# Shaping a minibinder against a Stormageddonvirus minor tail protein

The target was a minor tail protein from Stormageddonvirus, or possibly one domain of it. Its binding site was mostly helical, with aromatic residues such as F20, Y27 and W73, a stretch running through H77, T78 and I81, and acidic residues including D91 and D95.

Target sequence: MTARIPFRSTIRISRRVLEFLQGTHAYQSPNDRQIVSDVDRWLMEAIQNAEGDMRKDGSIRAELTTQERNALWNYVHTMRIGAQENLPDPDARGDYLAAKALMQQLEEI

The binder was a 79-residue minibinder. Its first helix made most of the contacts, its second lay against target W73 to I81, and its third reached target Y27 and D32.

Starting binder sequence: MDLLLLYSPVATAPMAFFPQLQKITEKQFEKITKKLIKLAKKKIKEGKPPKEIIKELKKLAKKLVDKYVKENEDNSSNN

In silico complex, binder last:
């Protein structure tokens, strides 16, 4: 594939995953954002722009391009593994289940 | 324990090399992530500041990603 092919599908991102993603921004420097490219910025912007669809449980729907889907998958995969390494801690179990659920959605699209 | 203090730097470090991440397998990414978690837990226990922790994690992440990309290219050549 020589060009980016936009891929848009609706996914549900839970509050736990949103809090995790917001936390990753605290570790990004300006140089990192440039290196990570626009993909991370577009992912966060797409999530923020979905705020009008925020559900009562704090989750949102998002439509993602293929690059955004792949980036989200890498982030959430890390969340899942990190949570798994800390089981049976109840907070880790909640994080694990939330990450697993999103990964299942990402794999189906 | 604040698990976000663990996950967030571990997740952020390899994303600095996102284009190269697309060249490694899910299993390889999992192996990298487990090593980064081990290093992060060690540095957190040692009381290192967050900026030092992310710097060390990025260093290890780059090394491991480059290693697996090279390994995958070599395996491709060995058809």
């Amino acid at each position: 594939m020589t060009a980016r092919i936009p891929f848009r599908s609706t996914i549900r991102i839970s509050r736990r995953v949103l809090e995790f993603l917001q936390g990753t921004h605290a570790y990004q420097s300006p140089n990192d954002r440039q290196i990570v490219s626009d993909v991370d910025r577009w992912l966060m912007e797409a999530i923020q722009n979905a705020e009008g669809d925020m559900r009562k449980d704090g989750s949102i729907r998002a439509e993602l391009t293929t690059q955004e889907r792949n980036a989200l998958w890498n982030y959430v995969h890390t969340m899942r593994i990190g949570a798994q390494e800390n089981l049976p801690d109840p907070d880790a179990r909640g994080d694990y289940l939330a990450a697993k659920a999103l990964m299942q959605q990402l794999e189906e699209i | 324990m604040d698990l976000l203090l663990l996950y967030s730097p571990v997740a952020t470090a390899p994303m600095a090399f996102f284009p190269q991440l697309q060249k490694i397998t899910e299993k390889q990414f999992e192996k990298i992530t487990k090593k980064l978690i081990k290093l992060a837990k060690k540095k957190i226990k040692e009381g290192k500041p967050p900026k030092e922790i992310i710097k060390e994690l990025k260093k290890l992440a780059k090394k491991l990603v480059d290693k697996y990309v090279k390994e995958n290219e070599d395996n491709s050549s060995n058809n």

All structures and binding effects described here were predicted by computer, not measured in a laboratory. Each trial mutated the working design, the best binder up to that point, and was compared with it.

## The first helix and its neighbors

Trial 1 combined Y7F, A11V and E30V. Binder Y7 had packed against target F20, M79, G82 and A83 and hydrogen-bonded to D95. A11 had touched target F20, Y75 and T78, and E30 target H77 and I81. The short version: much worse predicted binding. No reliable pose emerged. Losing the hydroxyl or crowding the alanine's space may have hurt, but neither was isolated.

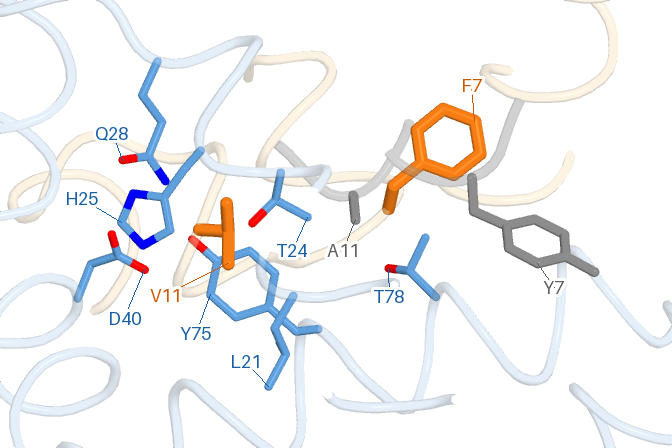
Y7F and A11V overlaid on the earlier pose near target T24, Y75 and T78, with old side chains gray, new ones orange and target residues blue. Dashes in these pictures mark polar contacts in a single prediction; the text counts only contacts that most of the models share.

Trial 2 made L6Q, F18V and E26I. Binder L6 had grazed target N86, F18 had rested on target V39, N70 and A71, and E26 on target W73. According to the structural model, these mutations greatly decreased binding. The binder could not be placed confidently, leaving no contacts to explain why.

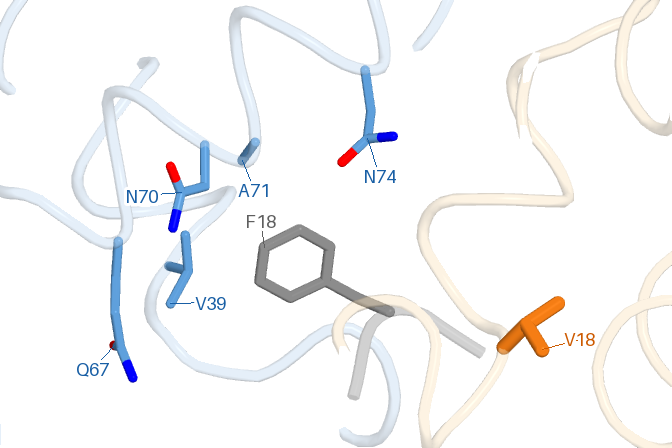
F18V overlaid on the earlier pose near target V39, N70 and A71.

Trial 3 introduced A11S, F18W and E26R, where the old residues had met target F20, A71 and W73, respectively. For binding, the prediction was strongly unfavorable. The pose was uncertain, so the effects of polarity, bulk and charge reversal could not be separated.

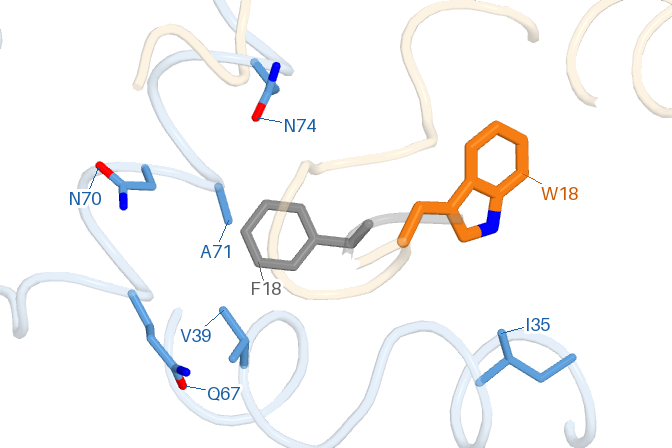
F18W overlaid on the earlier pose near target I35, V39 and A71.

Trial 4 combined L5F, F18Y and E26F. Binder L5 had brushed target Y27, while F18 and E26 had lain against target A71 and W73. With these mutations, the modelled association seemed to deteriorate sharply. F5 still only brushed target Y27, Y18 hydrogen-bonded to the target's A71 backbone but left V39 and N70, and F26 covered target W73 and H77. These contacts did not clearly explain so large a loss.

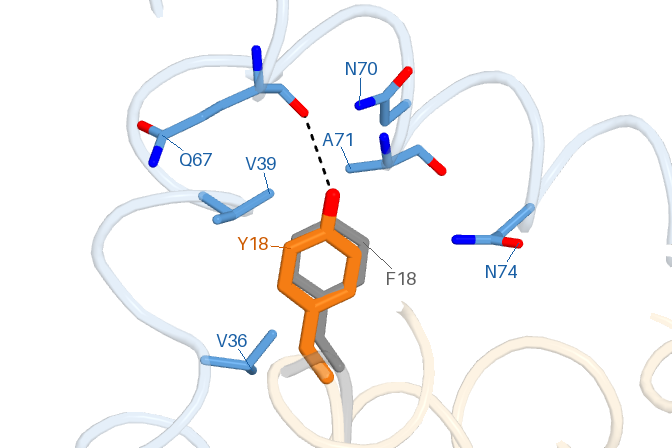
F18Y beside target V39, N70 and A71.

## Around target F20 and Y27

Trial 5 made L4M, P9E and K41N. Binder L4 had contacted target F20, P9 target Y27, and K41, faintly, target E85 and N86. In short, binding was predicted to be far worse. No dependable pose was found, though a charge beside the aromatic ring was one possible cost.

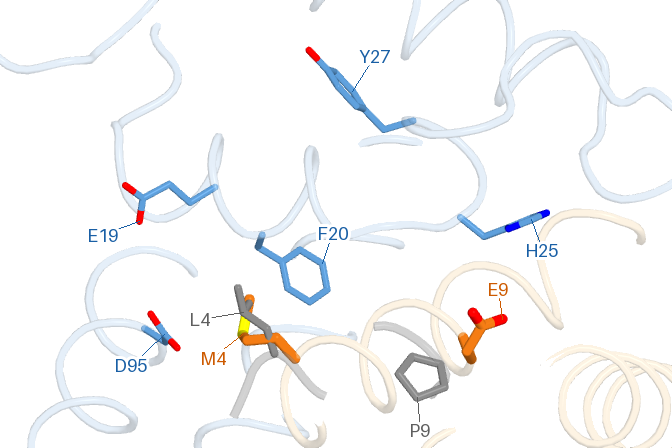
L4M and P9E with target F20 and Y27.

Trial 6 introduced L4K, L5I and Y7W. Binder L4 and Y7 had shared target F20, with Y7 also bonding to target D95, and L5 had skimmed target Y27. According to the model, binding decreased. I5 settled against target Y27, but K4 found no stable partner, and W7 lost target M79 and the D95 hydrogen bond. Those losses probably outweighed the gain.

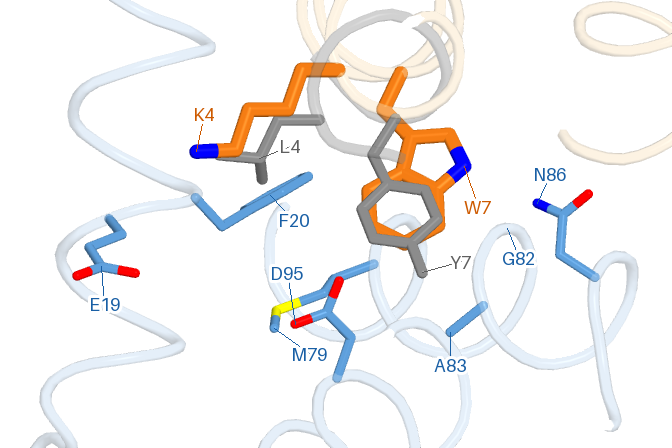
Y7W and L4K near target F20, M79 and D95.

Trial 7 made L4Q alone, replacing the leucine against target F20. The predicted effect on binding was favorable. Glutamine kept that packing, reached target G23, and hydrogen-bonded to T24 and the F20 backbone, although binder Y7 lost target M79. The amide probably helped by adding polar contacts without sacrificing packing. L4Q became the first mutation kept in the working design.

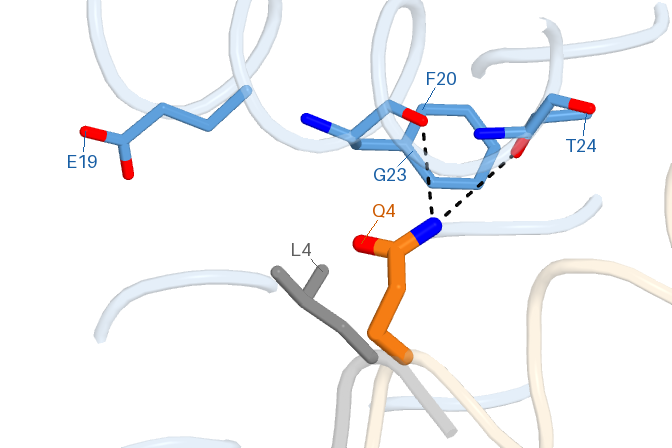
L4Q beside target F20, G23 and T24.

Trial 8 combined T12V, F18Y and I37T. Binder T12 had touched target Q28, F18 the target patch around A71, and I37 target I81, G82 and E85. With these changes, the computed association seemed to weaken greatly. No trustworthy pose remained to show why.

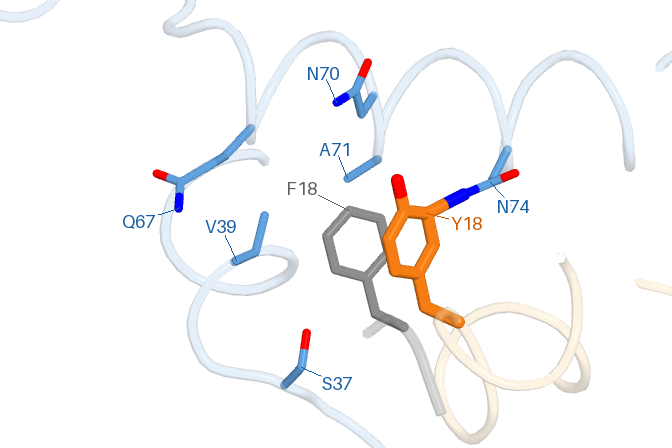
F18Y near target Q67, N70 and A71.

Trial 9 isolated T12V, at the threonine beside target Q28. The short version: worse predicted binding. Valine packed against target T24, Y27 and Q28, but binder Q4 lost its hydrogen bonds and its contact with target G23. Extra local packing apparently came at the expense of polar contacts further along the helix.

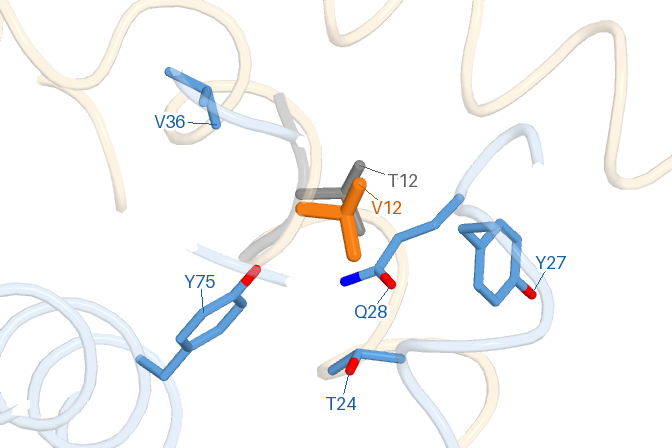
T12V among target T24, Y27 and Q28.

## The edges of the site

Trial 10 made L3H, where leucine had nestled against target N86, D91 and A92. According to the structural model, binding fell steeply. Histidine kept target N86 and hydrogen-bonded to D89 but left D91 and A92, and binder Q4 again lost its hydrogen bonds. The new bond probably could not repay those losses.

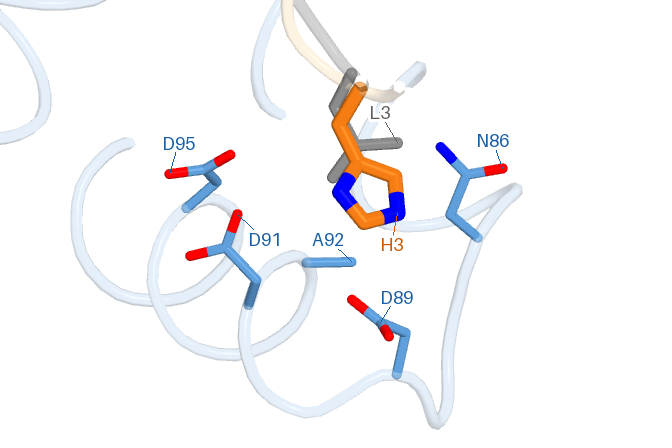
L3H near target N86, D89, D91 and A92.

Trial 11 combined P9E, E26D and I54G. Binder P9 and I54 had both leaned on target Y27, while E26 had touched target W73, near the like-charged E107. The forecast for binding was highly unfavorable. D26 kept target W73, but E9 scarcely reached target Y27 and G54 had no lasting contact. Uncovering that tyrosine was a plausible cause, alongside contacts lost by binder Q4, A11 and T12.

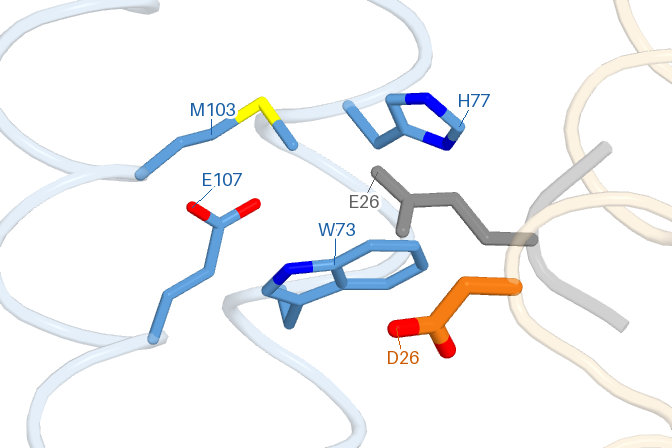
E26D with target W73, H77 and E107.

Trial 12 made T12V, F29M and I37T. Binder T12 had met target Q28, F29 target W73, N74 and H77, and I37 target I81, G82 and E85. With this set, the predicted association seemed to deteriorate severely, and the pose was unresolved. T12V alone had cost less, suggesting that one or both of the other mutations added harm here.

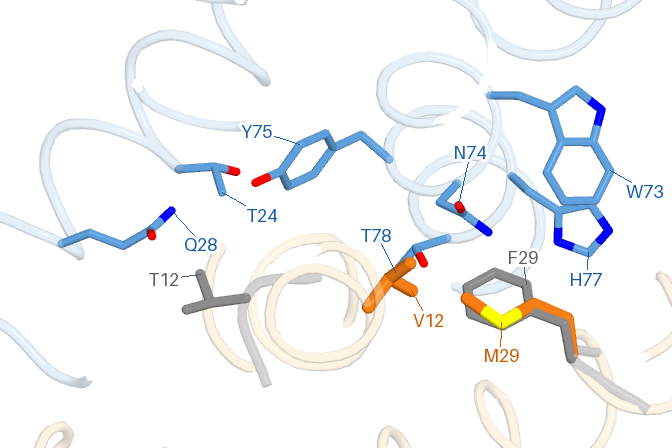
T12V and F29M overlaid on the earlier pose near target Q28, W73 and H77.

## Across the first and second helices

Trial 13 introduced P9L, F18Y and T33I. Binder P9 had contacted target Y27, F18 the target's A71 patch, and T33 target T78 and I81. In brief, better binding was predicted. L9 and I33 kept those partners, Y18 hydrogen-bonded to the target's A71 backbone, and binder S8 gained a bond to the target's T24 backbone as Q4 lost its own to that residue. Replacing proline may have steadied the helix, but no mutation could be credited alone. All three joined L4Q in the working design.

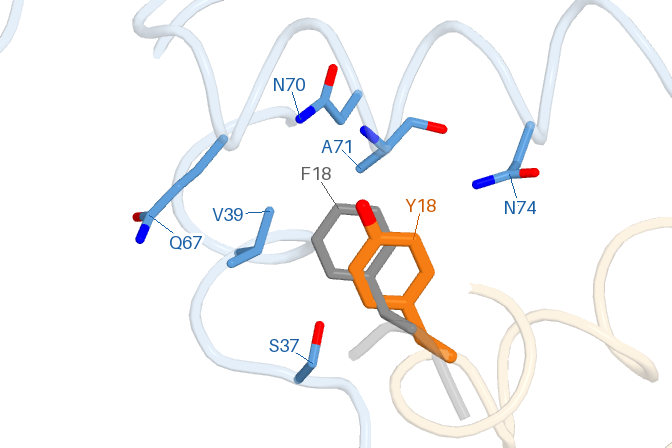
F18Y beside target N70, A71 and N74.

Trial 14 combined L3I, Y7F and I54V. Binder L3 had touched target N86, D91 and A92, Y7 had bonded to target D95, and I54 had met target Y27. The model indicated a large decrease in binding. I3 retained only target N86, F7 lost target D95 and M79, and V54 made no steady contact. Even conservative swaps apparently removed useful reach and hydrogen bonding.

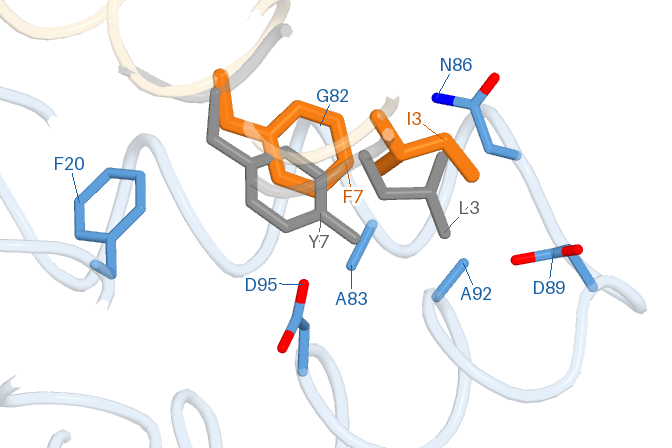
Y7F and L3I near target F20, N86 and D95.

Trial 15 made Q4D. By then, binder Q4 packed against target F20 and hydrogen-bonded to its backbone and to D95. The computed effect on binding was very unfavorable. Aspartate lost these contacts and placed a negative charge near target D95, so repulsion probably compounded the loss of a hydrogen-bond donor.

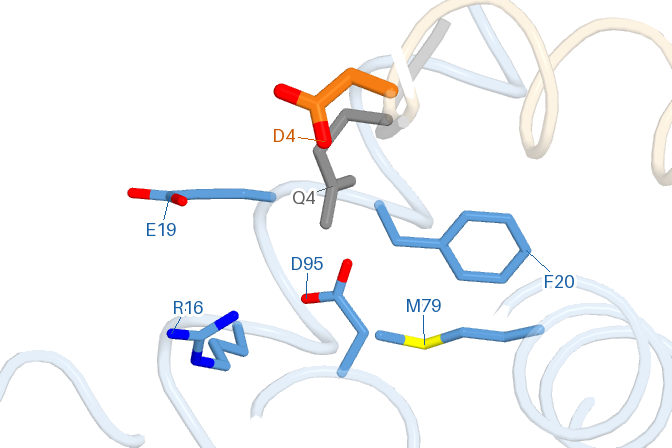
Q4D with target E19, F20 and D95.

Trial 16 introduced Y7S, L9F and Y18Q. Binder Y7 had bridged target F20 and D95, L9 had touched target Y27, and Y18 target A71. With these mutations, the modelled association seemed much poorer. F9 kept target Y27 and Q18 bonded to target N74, but S7 retained only target F20. Vacating the space filled by Y7 likely contributed.

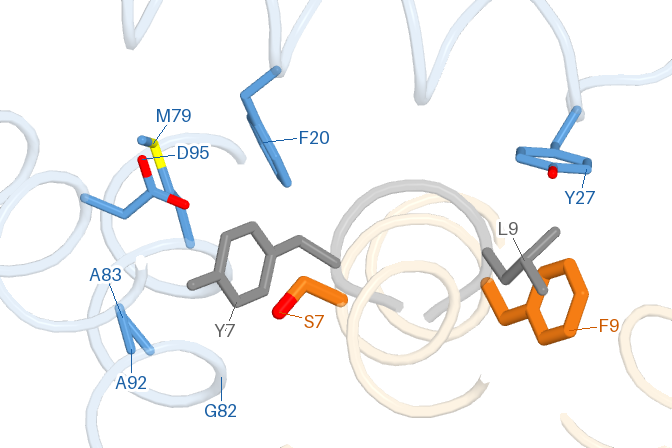
Y7S and L9F near target F20, Y27 and D95.

Trial 17 combined P14Y, F29M and I33E. Binder P14 had lacked a steady partner, F29 had touched target H77 and I81, and I33 target T78 and I81. The short version: better predicted binding. Y14 grazed target T78, M29 met target W73, and E33 kept its packing while hydrogen-bonding to target H77 and T78. Those bonds offered a plausible reason, though I33E was never tested alone. All three mutations were kept.

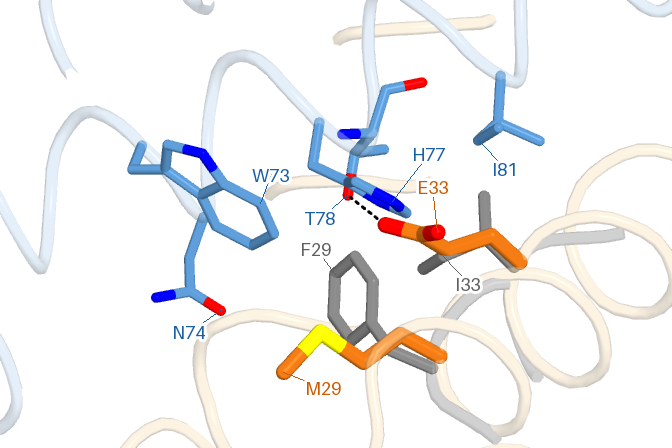
I33E and F29M beside target W73, H77 and T78.

## The whole interface

The best design carried L4Q, P9L, P14Y, F18Y, F29M and T33E relative to the start. Its predicted binding was far better, and its interface was modelled with confidence.

Final binder sequence: MDLQLLYSLVATAYMAFYPQLQKITEKQMEKIEKKLIKLAKKKIKEGKPPKEIIKELKKLAKKLVDKYVKENEDNSSNN

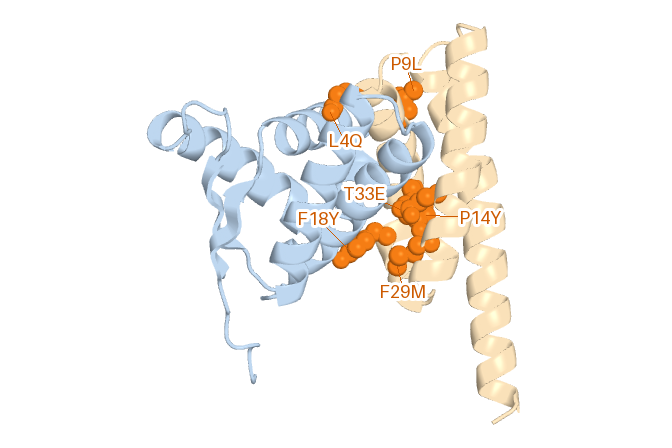
The final complex, with the target pale blue, the binder pale orange and side chains that differ from the start as orange spheres.

The predictions favored a first helix with leucine at position 3 against target N86, D91 and A92, glutamine at 4 bonding to the target's F20 backbone, and threonine at 12 beside target Q28. Single mutations supported each choice. Tyrosine at 7, spanning target F20 and D95, also appeared central, since every combination that replaced it fared worse.

Grouped mutations gave more tentative support to leucine at 9 and isoleucine at 54 against target Y27, glutamates at 26 and 33 near target H77, and isoleucine at 37 against target I81. Tyrosine at 18 and methionine at 29 appeared in both gains and losses, so their own value remained uncertain. The predictions argued against an acid at position 4 near target D95, shorter side chains that gave up packing, and new local contacts made at the cost of the first helix's existing hydrogen bonds to the target.